Side-chain replacements in a minibinder against a sulfurtransferase

The target was a sulfurtransferase from a Planctomycetaceae bacterium, with the sequence: MTKWKRLTSTAGIAVLVLLGSGCGQNRFQQEVETEKVAVKLARHMAEGEYEVISTAELKVLLEKKPEMVLVDAMPYEASFRKQHISGAVQFLFPKGTMETWDSGETAGKSEEEYEALLGEDKDKLVVVYCGFTACGRSHNAALWARRKGYKNVKRYPGGIYAWKGMGLPTVAAE

The 66-residue minibinder began as: QDALEDLVRQQVRQQQAQAIQQRRQRREQNGQAETVEDVGNDVIDEADVEEATAKVLAEIRALLGQ

Here is the predicted structure of the unmutated complex.
């Protein structure tokens, strides 16, 4: 038994070919993951009837300091207190779609308290965000802003992750 | 204490990554379709890491009488 001629066998050649092509397959698998997030976002936009804004667009918008409300939908102690976009106000929403208001998922707060946070001007720009694009917290924030009659609602899907990923600063609360 | 907190945070993050991997494998083994909610839950959420880290640190400090 030569270890011999195993070598020159088709099995040896097949192994080398598979190893040589492995790097290209990661890009195909990454596209599957991108598709899942994109489909989720598209379905949420259709359900909530809100628009979306990119990190670059939000950065430019905030530099102009328009009349708007910026909502951070993250937990206070675990997230907002430690880091948030400057000027944001906090209101917790759950990750799963909240089809009916459940104050147990909003830190005990009511629809009316959310309305009070957003203010009386239903035409004012409302921008909402959470941690990252696949996170559903800001979908709930946008969905319920629309349900309460706010007409100019944008979700910032990239949230804290994309904001920091572009090197933009966050602030802490006391 | 910053070194301990960082160590605990990294361990918590690793445990959450393992939990995500196990949920994905279980869905695959059971022939279950991935839902819209599963997509969001299968990403490491740093707020969840921070919350779990704080709980672990509180337990360690309580055990040490601090």
């Amino acid at each position: 038994m030569t270890k011999w001629k195993r070598l020159t066998s088709t099995a040896g050649i097949a192994v080398l070919v598979l190893l040589g092509s492995g790097c290209g397959q990661n890009r195909f698998q990454q596209e599957v993951e991108t598709e899942k997030v994109a489909v989720k976002l598209a379905r949420h936009m259709a359900e909530g009837e809100y628009e979306v804004i990119s990190t670059a667009e939000l950065k430019v918008l905030l530099e102009k300091k328009p009349e708007m409300v910026l909502v951070d939908a993250m937990p206070y102690e675990a997230s907002f207190r430690k880091q948030h976009i400057s000027g944001a106000v906090q209101f917790l929403f759950p990750k799963g779609t909240m089809e009916t208001w459940d104050s147990g998922e909003t830190a005990g707060k009511s629809e009316e308290e959310y309305e009070a946070l957003l203010g009386e001007d239903k035409d004012k720009l409302v921008v909402v965000y959470c941690g990252f694009t696949a996170c559903g917290r800001s979908h709930n924030a946008a969905l319920w802003a629309r349900r309460k009659g706010y007409k100019n609602v944008k979700r910032y899907p990239g949230g804290i992750y994309a904001w920091k990923g572009m090197g933009l600063p966050t602030v802490a609360a006391e | 204490q910053d070194a301990l907190e960082d160590l605990v945070r990294q361990q918590v993050r690793q445990q959450q990554a393992q939990a995500i991997q196990q949920r994905r494998q279980r869905r695959e083994q059971n022939g279950q379709a991935e839902t819209v909610e599963d997509v969001g839950n299968d990403v490491i959420d740093e707020a969840d890491v921070e919350e779990a880290t704080a709980k672990v640190l509180a337990e360690i400090r309580a055990l040490l009488g601090q």

All complexes described here were modeled, and the binding outcomes drawn from them are predictions, not measurements.

The first round made the replacement A47V in the binder's third helix and gave a far poorer predicted binder. A47 had rested against target P75, whereas the valine variant could not be placed reliably on the target. A branched side chain may have needed more room than the site offered. The starting design remained the incumbent, the best so far and the basis for the next round.

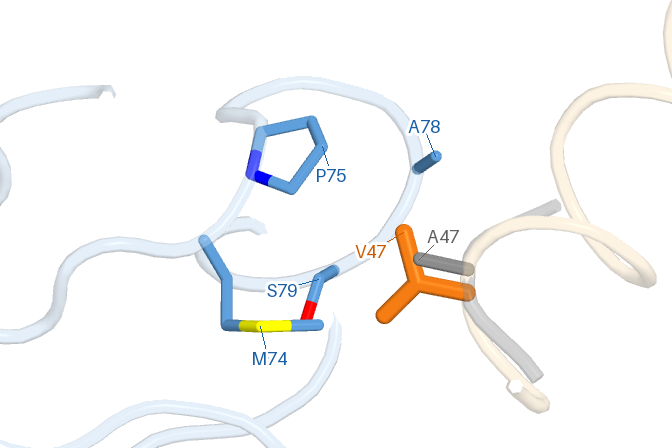
A47V laid onto the earlier pose near target M74, P75, A78 and S79, with the old side chain gray, the new one orange and target residues blue. Only one of the repeated predictions is pictured each time, with dashes for its possible hydrogen bonds; the text follows the consensus of the predictions, so the two can differ.

Round two combined V43I, I44V and E46D, which together were predicted to improve binding. In the binder loop before the third helix, residue 43 still lay against target F132 and residue 44 kept its backbone hydrogen bond to target Y161. At the start of that helix, D46 preserved the glutamate's packing and backbone bond with Y161 and added another hydrogen bond to it. The shorter acid may have fitted better, although no single replacement could be credited. All three were carried forward.

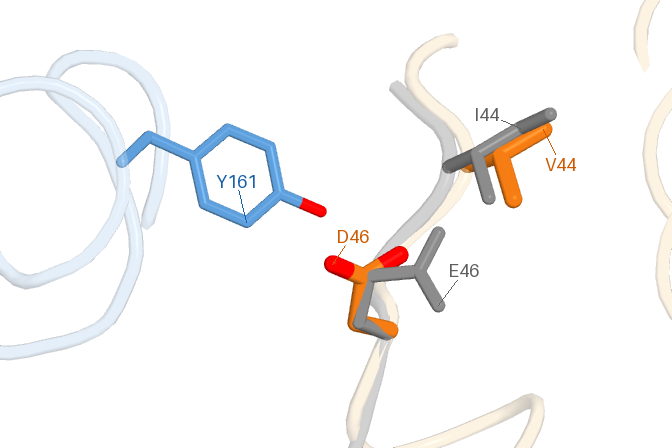
E46D and I44V beside target Y161.

In round three, D45S in the same loop was predicted to impair binding. Serine still touched target F132 but, being neutral, lost the aspartate's salt bridge to target K95. The binder also shifted: its R24 parted from target E33, and its V36 lost a backbone hydrogen bond to target K40 while meeting target R43. The bridge to K95 probably helped to set the overall position, and D45 was kept.

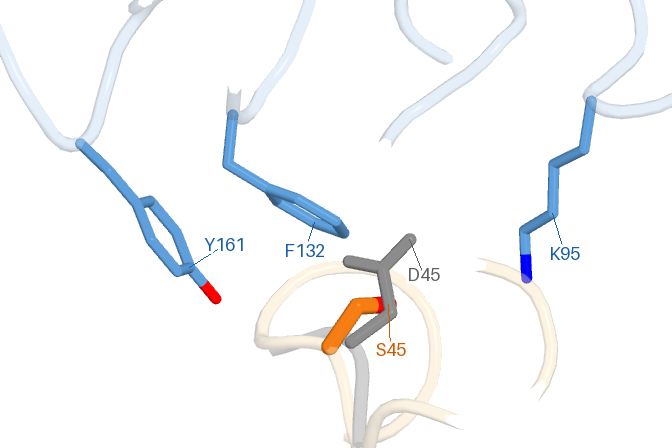
D45S with target K95, F132 and Y161, the old binder laid onto the new pose.

V39A, G40A and D46E, made together in round four, yielded a much poorer predicted binder with no dependable bound arrangement. In the binder's second helix, V39 had nestled against target K36, V37 and K40, while G40 had grazed target K40, F132 and A134. Trimming the valine could have removed useful nonpolar surface, and a methyl group at 40 could have crowded the interface. Neither effect could be separated from the return to glutamate at 46, and the incumbent stood.

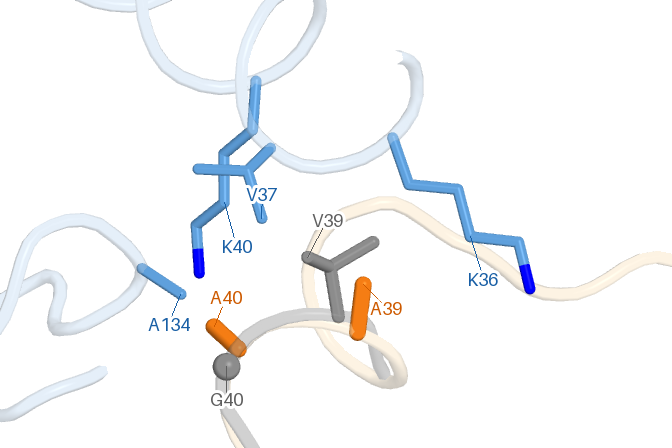
V39A and G40A laid onto the earlier pose, with target K36, V37, K40 and A134.

Round five tested E34D, in the loop before the binder's second helix, and left predicted binding about the same. Like glutamate, aspartate lay against target K36 and formed a salt bridge with it, suggesting that either length of acid could reach this lysine. The incumbent kept E34.

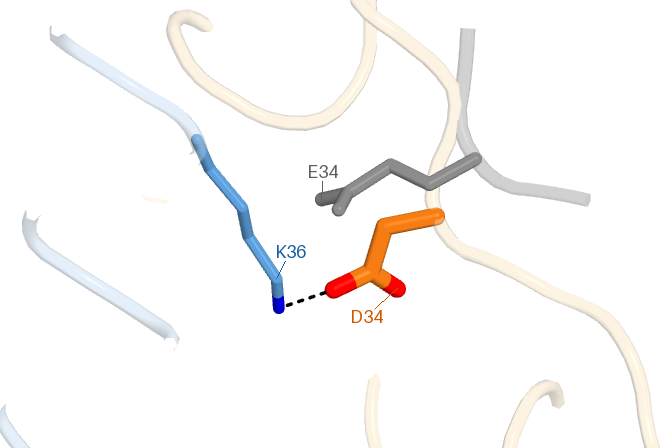
E34D next to target K36.

The replacement E50D in round six produced a poorer predicted binder and was set aside. This third-helix residue retained its salt bridge to target K82 but no longer rested on target A78. Binder V44 also lost its backbone bond to target Y161, and binder A47 its packing with target P75, although binder E37 gained a hydrogen bond to target T97. Holding the bridge with a shorter side chain may have disturbed the neighboring fit.

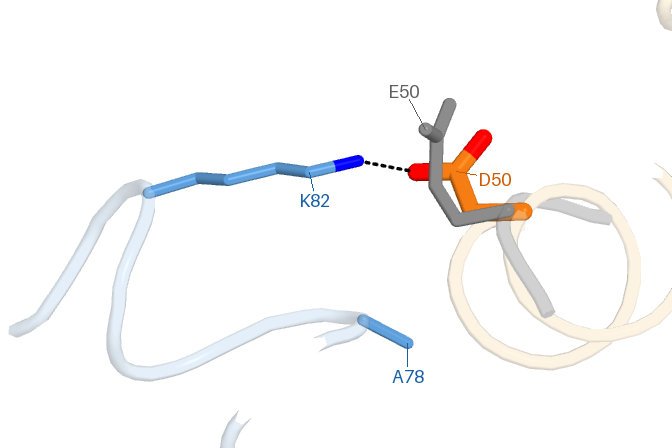
E50D with target A78 and K82.

Round seven introduced R24P, V44A and D46H, a set predicted to impair binding severely. No trustworthy complex emerged, and the incumbent was unchanged. Binder R24 had paired with target E33 from the first helix, where proline would both remove the charge and interrupt helical hydrogen bonding. The other two replacements altered residues bonded to target Y161, so the damage could not be assigned to one site.

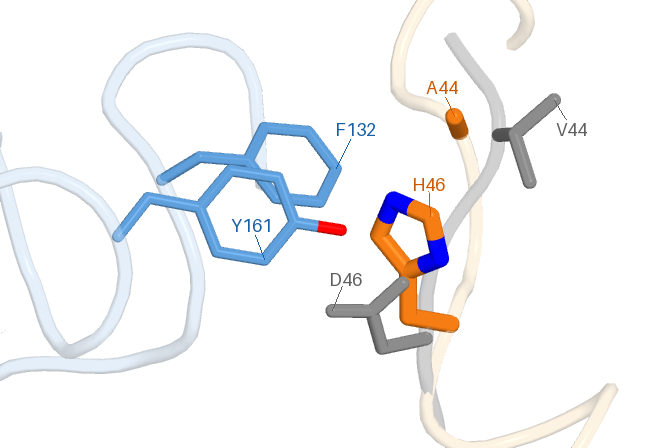
D46H and V44A laid onto the earlier pose near target F132 and Y161.

With E34A, A47I and E50F, round eight gave a far poorer predicted binder, whose position on the target was uncertain. The set removed the acids that had paired with target K36 and K82 and put a branched residue where alanine had met target P75. That last change echoed A47V, but any of the three could have contributed, and none was retained.

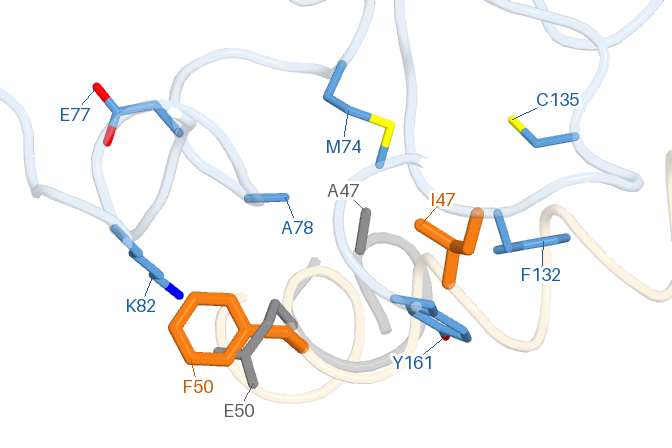
A47I and E50F laid onto the earlier pose, with target residues including M74, A78, K82 and Y161.

In round nine, V44L was predicted to improve binding, and the variant became the incumbent. Leucine kept this loop position's backbone hydrogen bond to target Y161 and made no new steady contact, while binder D46 lost the additional hydrogen bond acquired in round two. The contacts did not explain the gain.

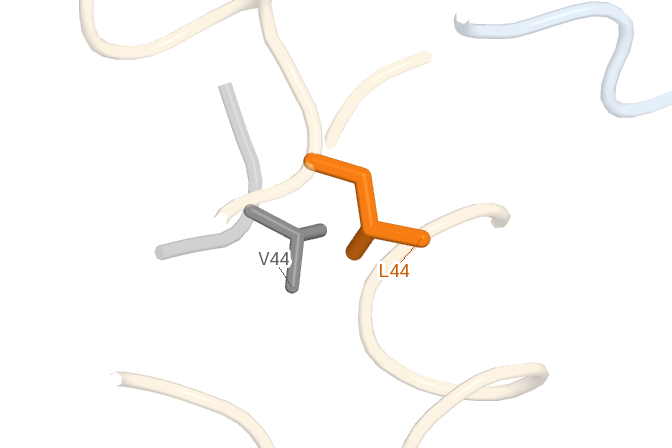
V44L, with no target residue near enough to be drawn.

E34Y, the replacement in round ten, made the design a poorer predicted binder and was dropped. Tyrosine still lay against target K36 but could not form the salt bridge. Since aspartate had been tolerated here, negative charge appeared to matter more than packing alone.

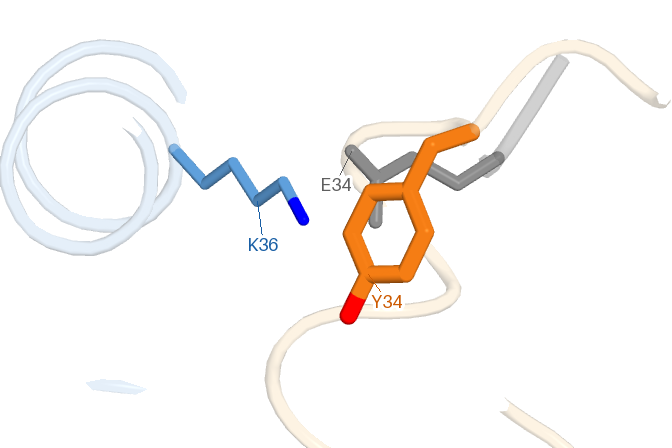
E34Y next to target K36.

Round eleven tried E50Y, which was predicted to impair binding. The ring spread across target E77, A78 and K82, but the salt bridge to K82 disappeared. At target Y161, binder L44 lost its backbone bond and binder D46 traded packing for a hydrogen bond. Taken with E50D, this suggested that position 50 needed both the charge and the reach of glutamate, which stayed in place.

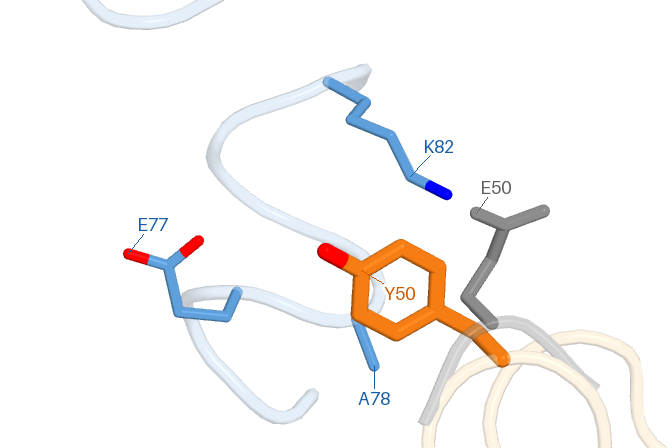
E50Y with target E77, A78 and K82.

Predicted binding was essentially unchanged by E34D, V36Q and L44R in round twelve. D34 kept the salt bridge to target K36 without the packing, Q36 preserved both packing and a backbone bond with target K40, and R44 maintained the backbone bond to target Y161. Main-chain hydrogen bonds can survive very different side chains, which may explain the tolerance, though gains and losses could also have canceled. The incumbent was retained.

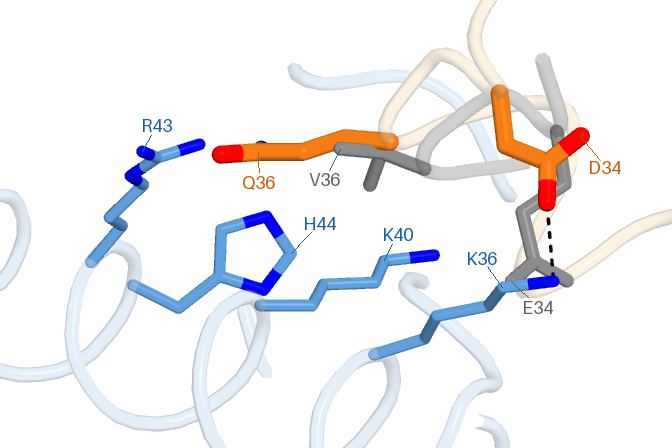
V36Q and E34D with target K36, K40, R43 and H44.

Round thirteen made D46W and returned a poorer predicted binder. Tryptophan kept the backbone bond and packing with target Y161 and also reached target S79 and Q83. The broader contact apparently did not compensate for losing a small, charged residue, and D46 remained.

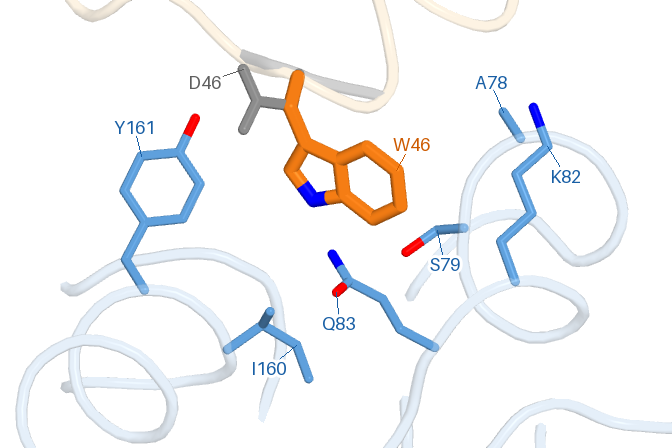
D46W among target residues including S79, Q83 and Y161.

Q21V, G40I and N41E were combined in round fourteen and were predicted to impair binding greatly, leaving no credible placement. Q21, in the binder's first helix, had made no lasting target contact, and N41, in the second, had only brushed target K95. Isoleucine may have been too bulky where glycine had approached target F132 and A134. Round four was consistent with this, but G40 was never replaced alone. The set was discarded.

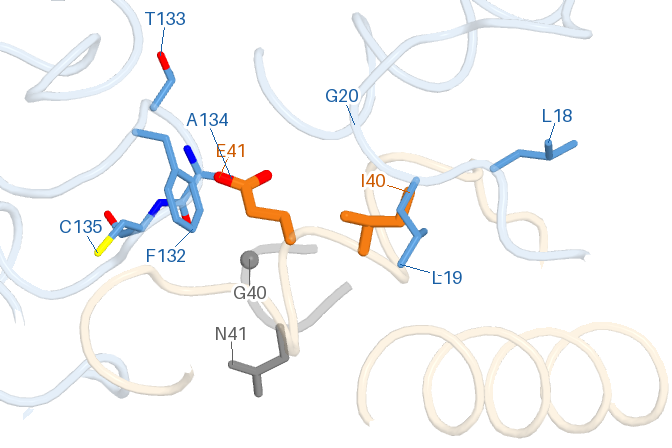
N41E and G40I laid onto the earlier pose, with target residues including F132, T133 and A134.

In round fifteen, A47E gave a much poorer predicted binder and was not kept. The incumbent's alanine had sat lightly among target M74, P75, A78 and S79, whereas glutamate packed only against M74. As with valine, the likely difficulty was extra bulk in a confined space, here compounded by a charge with no evident partner.

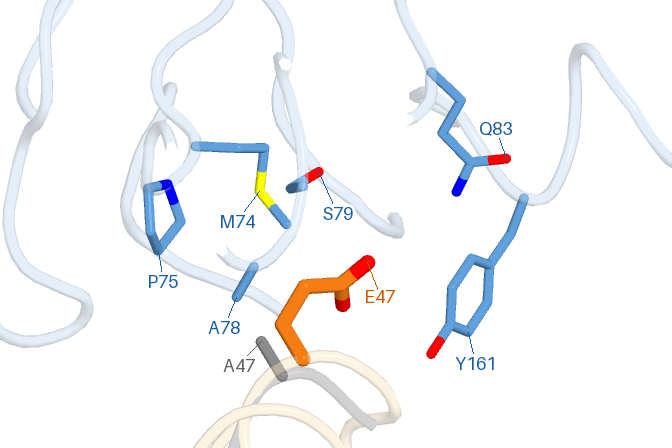
A47E among target M74, P75, A78, S79, Q83 and Y161.

Round sixteen brought N41D, D46L and E51D, which were predicted to impair binding sharply. The model did not settle on a complex, and the incumbent stood. Binder N41 and E51 had made only glancing contact with target K95 and A78, respectively. The loss of D46, which had engaged target Y161, was therefore a plausible cause, though not an isolated one.

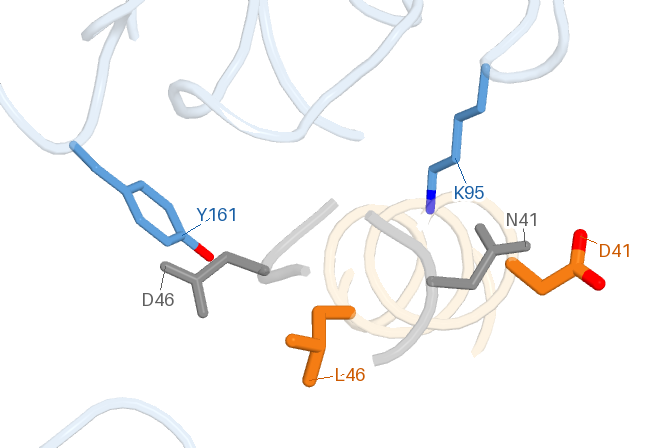
D46L and N41D laid onto the earlier pose near target K95 and Y161.

V36L, in round seventeen, produced a better predicted binder and a new incumbent. From the second helix, leucine kept valine's backbone bond and packing with target K40 and extended to target R43, while binder E37 came to rest on target G96. Lysine and arginine have hydrocarbon stems beneath their charged tips, and the longer nonpolar side chain probably covered these more fully.

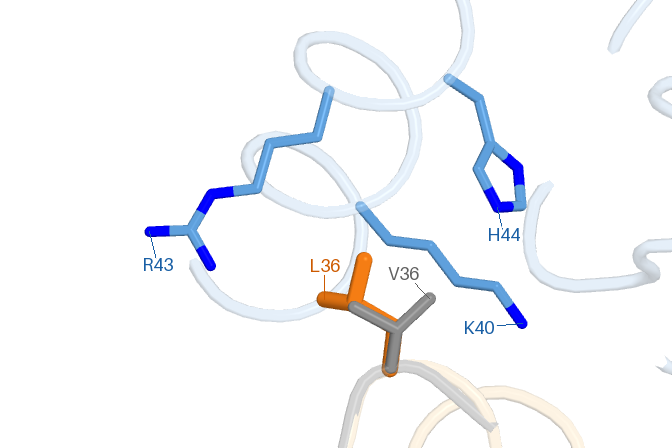
V36L with target K40, R43 and H44.

Round eighteen tested D46N, which was predicted to impair binding severely and was not adopted. Aspartate had packed against target Y161 and made a backbone bond to it, but the asparagine variant had no reliable bound position. The two residues are nearly identical in shape, which pointed to the charge, perhaps because an acid stabilizes the start of a helix. D46 had formed no salt bridge with the target, however, and the contacts did not explain why tryptophan, also neutral, had cost less.

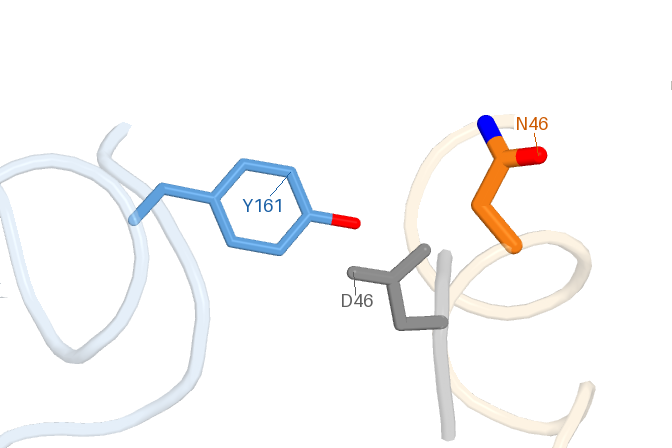
D46N laid onto the earlier pose beside target Y161.

The best design overall came from round seventeen. It differed from the start by V36L, V43I, I44L and E46D, was a far better predicted binder, and had a confidently modeled interface. Its sequence was: QDALEDLVRQQVRQQQAQAIQQRRQRREQNGQAETLEDVGNDILDDADVEEATAKVLAEIRALLGQ

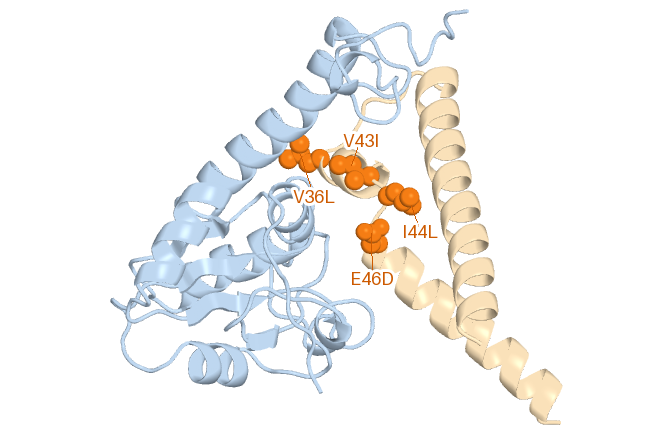
The whole final complex, with the target pale blue, the binder pale orange and side chains that differ from the start as orange spheres.

Overall, the predictions favored a binder that met this target's lysines with acids: glutamate or aspartate at 34 for target K36, aspartate at 45 for target K95, and glutamate at 50, long enough to pair with target K82 while resting on target A78. Binder D48 and R24 added salt bridges to target K95 and E33, though neither was tested alone. Nonpolar packing came from binder L36, preferred over valine along target K40 and R43, from binder V39 against target K36, V37 and K40, and from binder I43 against target F132. Target Y161 was held by backbone hydrogen bonds from binder positions 44 and 46, where leucine and aspartate fared best.

The predictions disfavored neutral residues in place of the binder's acids at 34, 45, 46 and 50, even when an aromatic ring touched more of the target, and they disfavored shortening E50. They also favored keeping the binder small where it approached the target closely, with alanine at 47 and, less certainly, glycine at 40.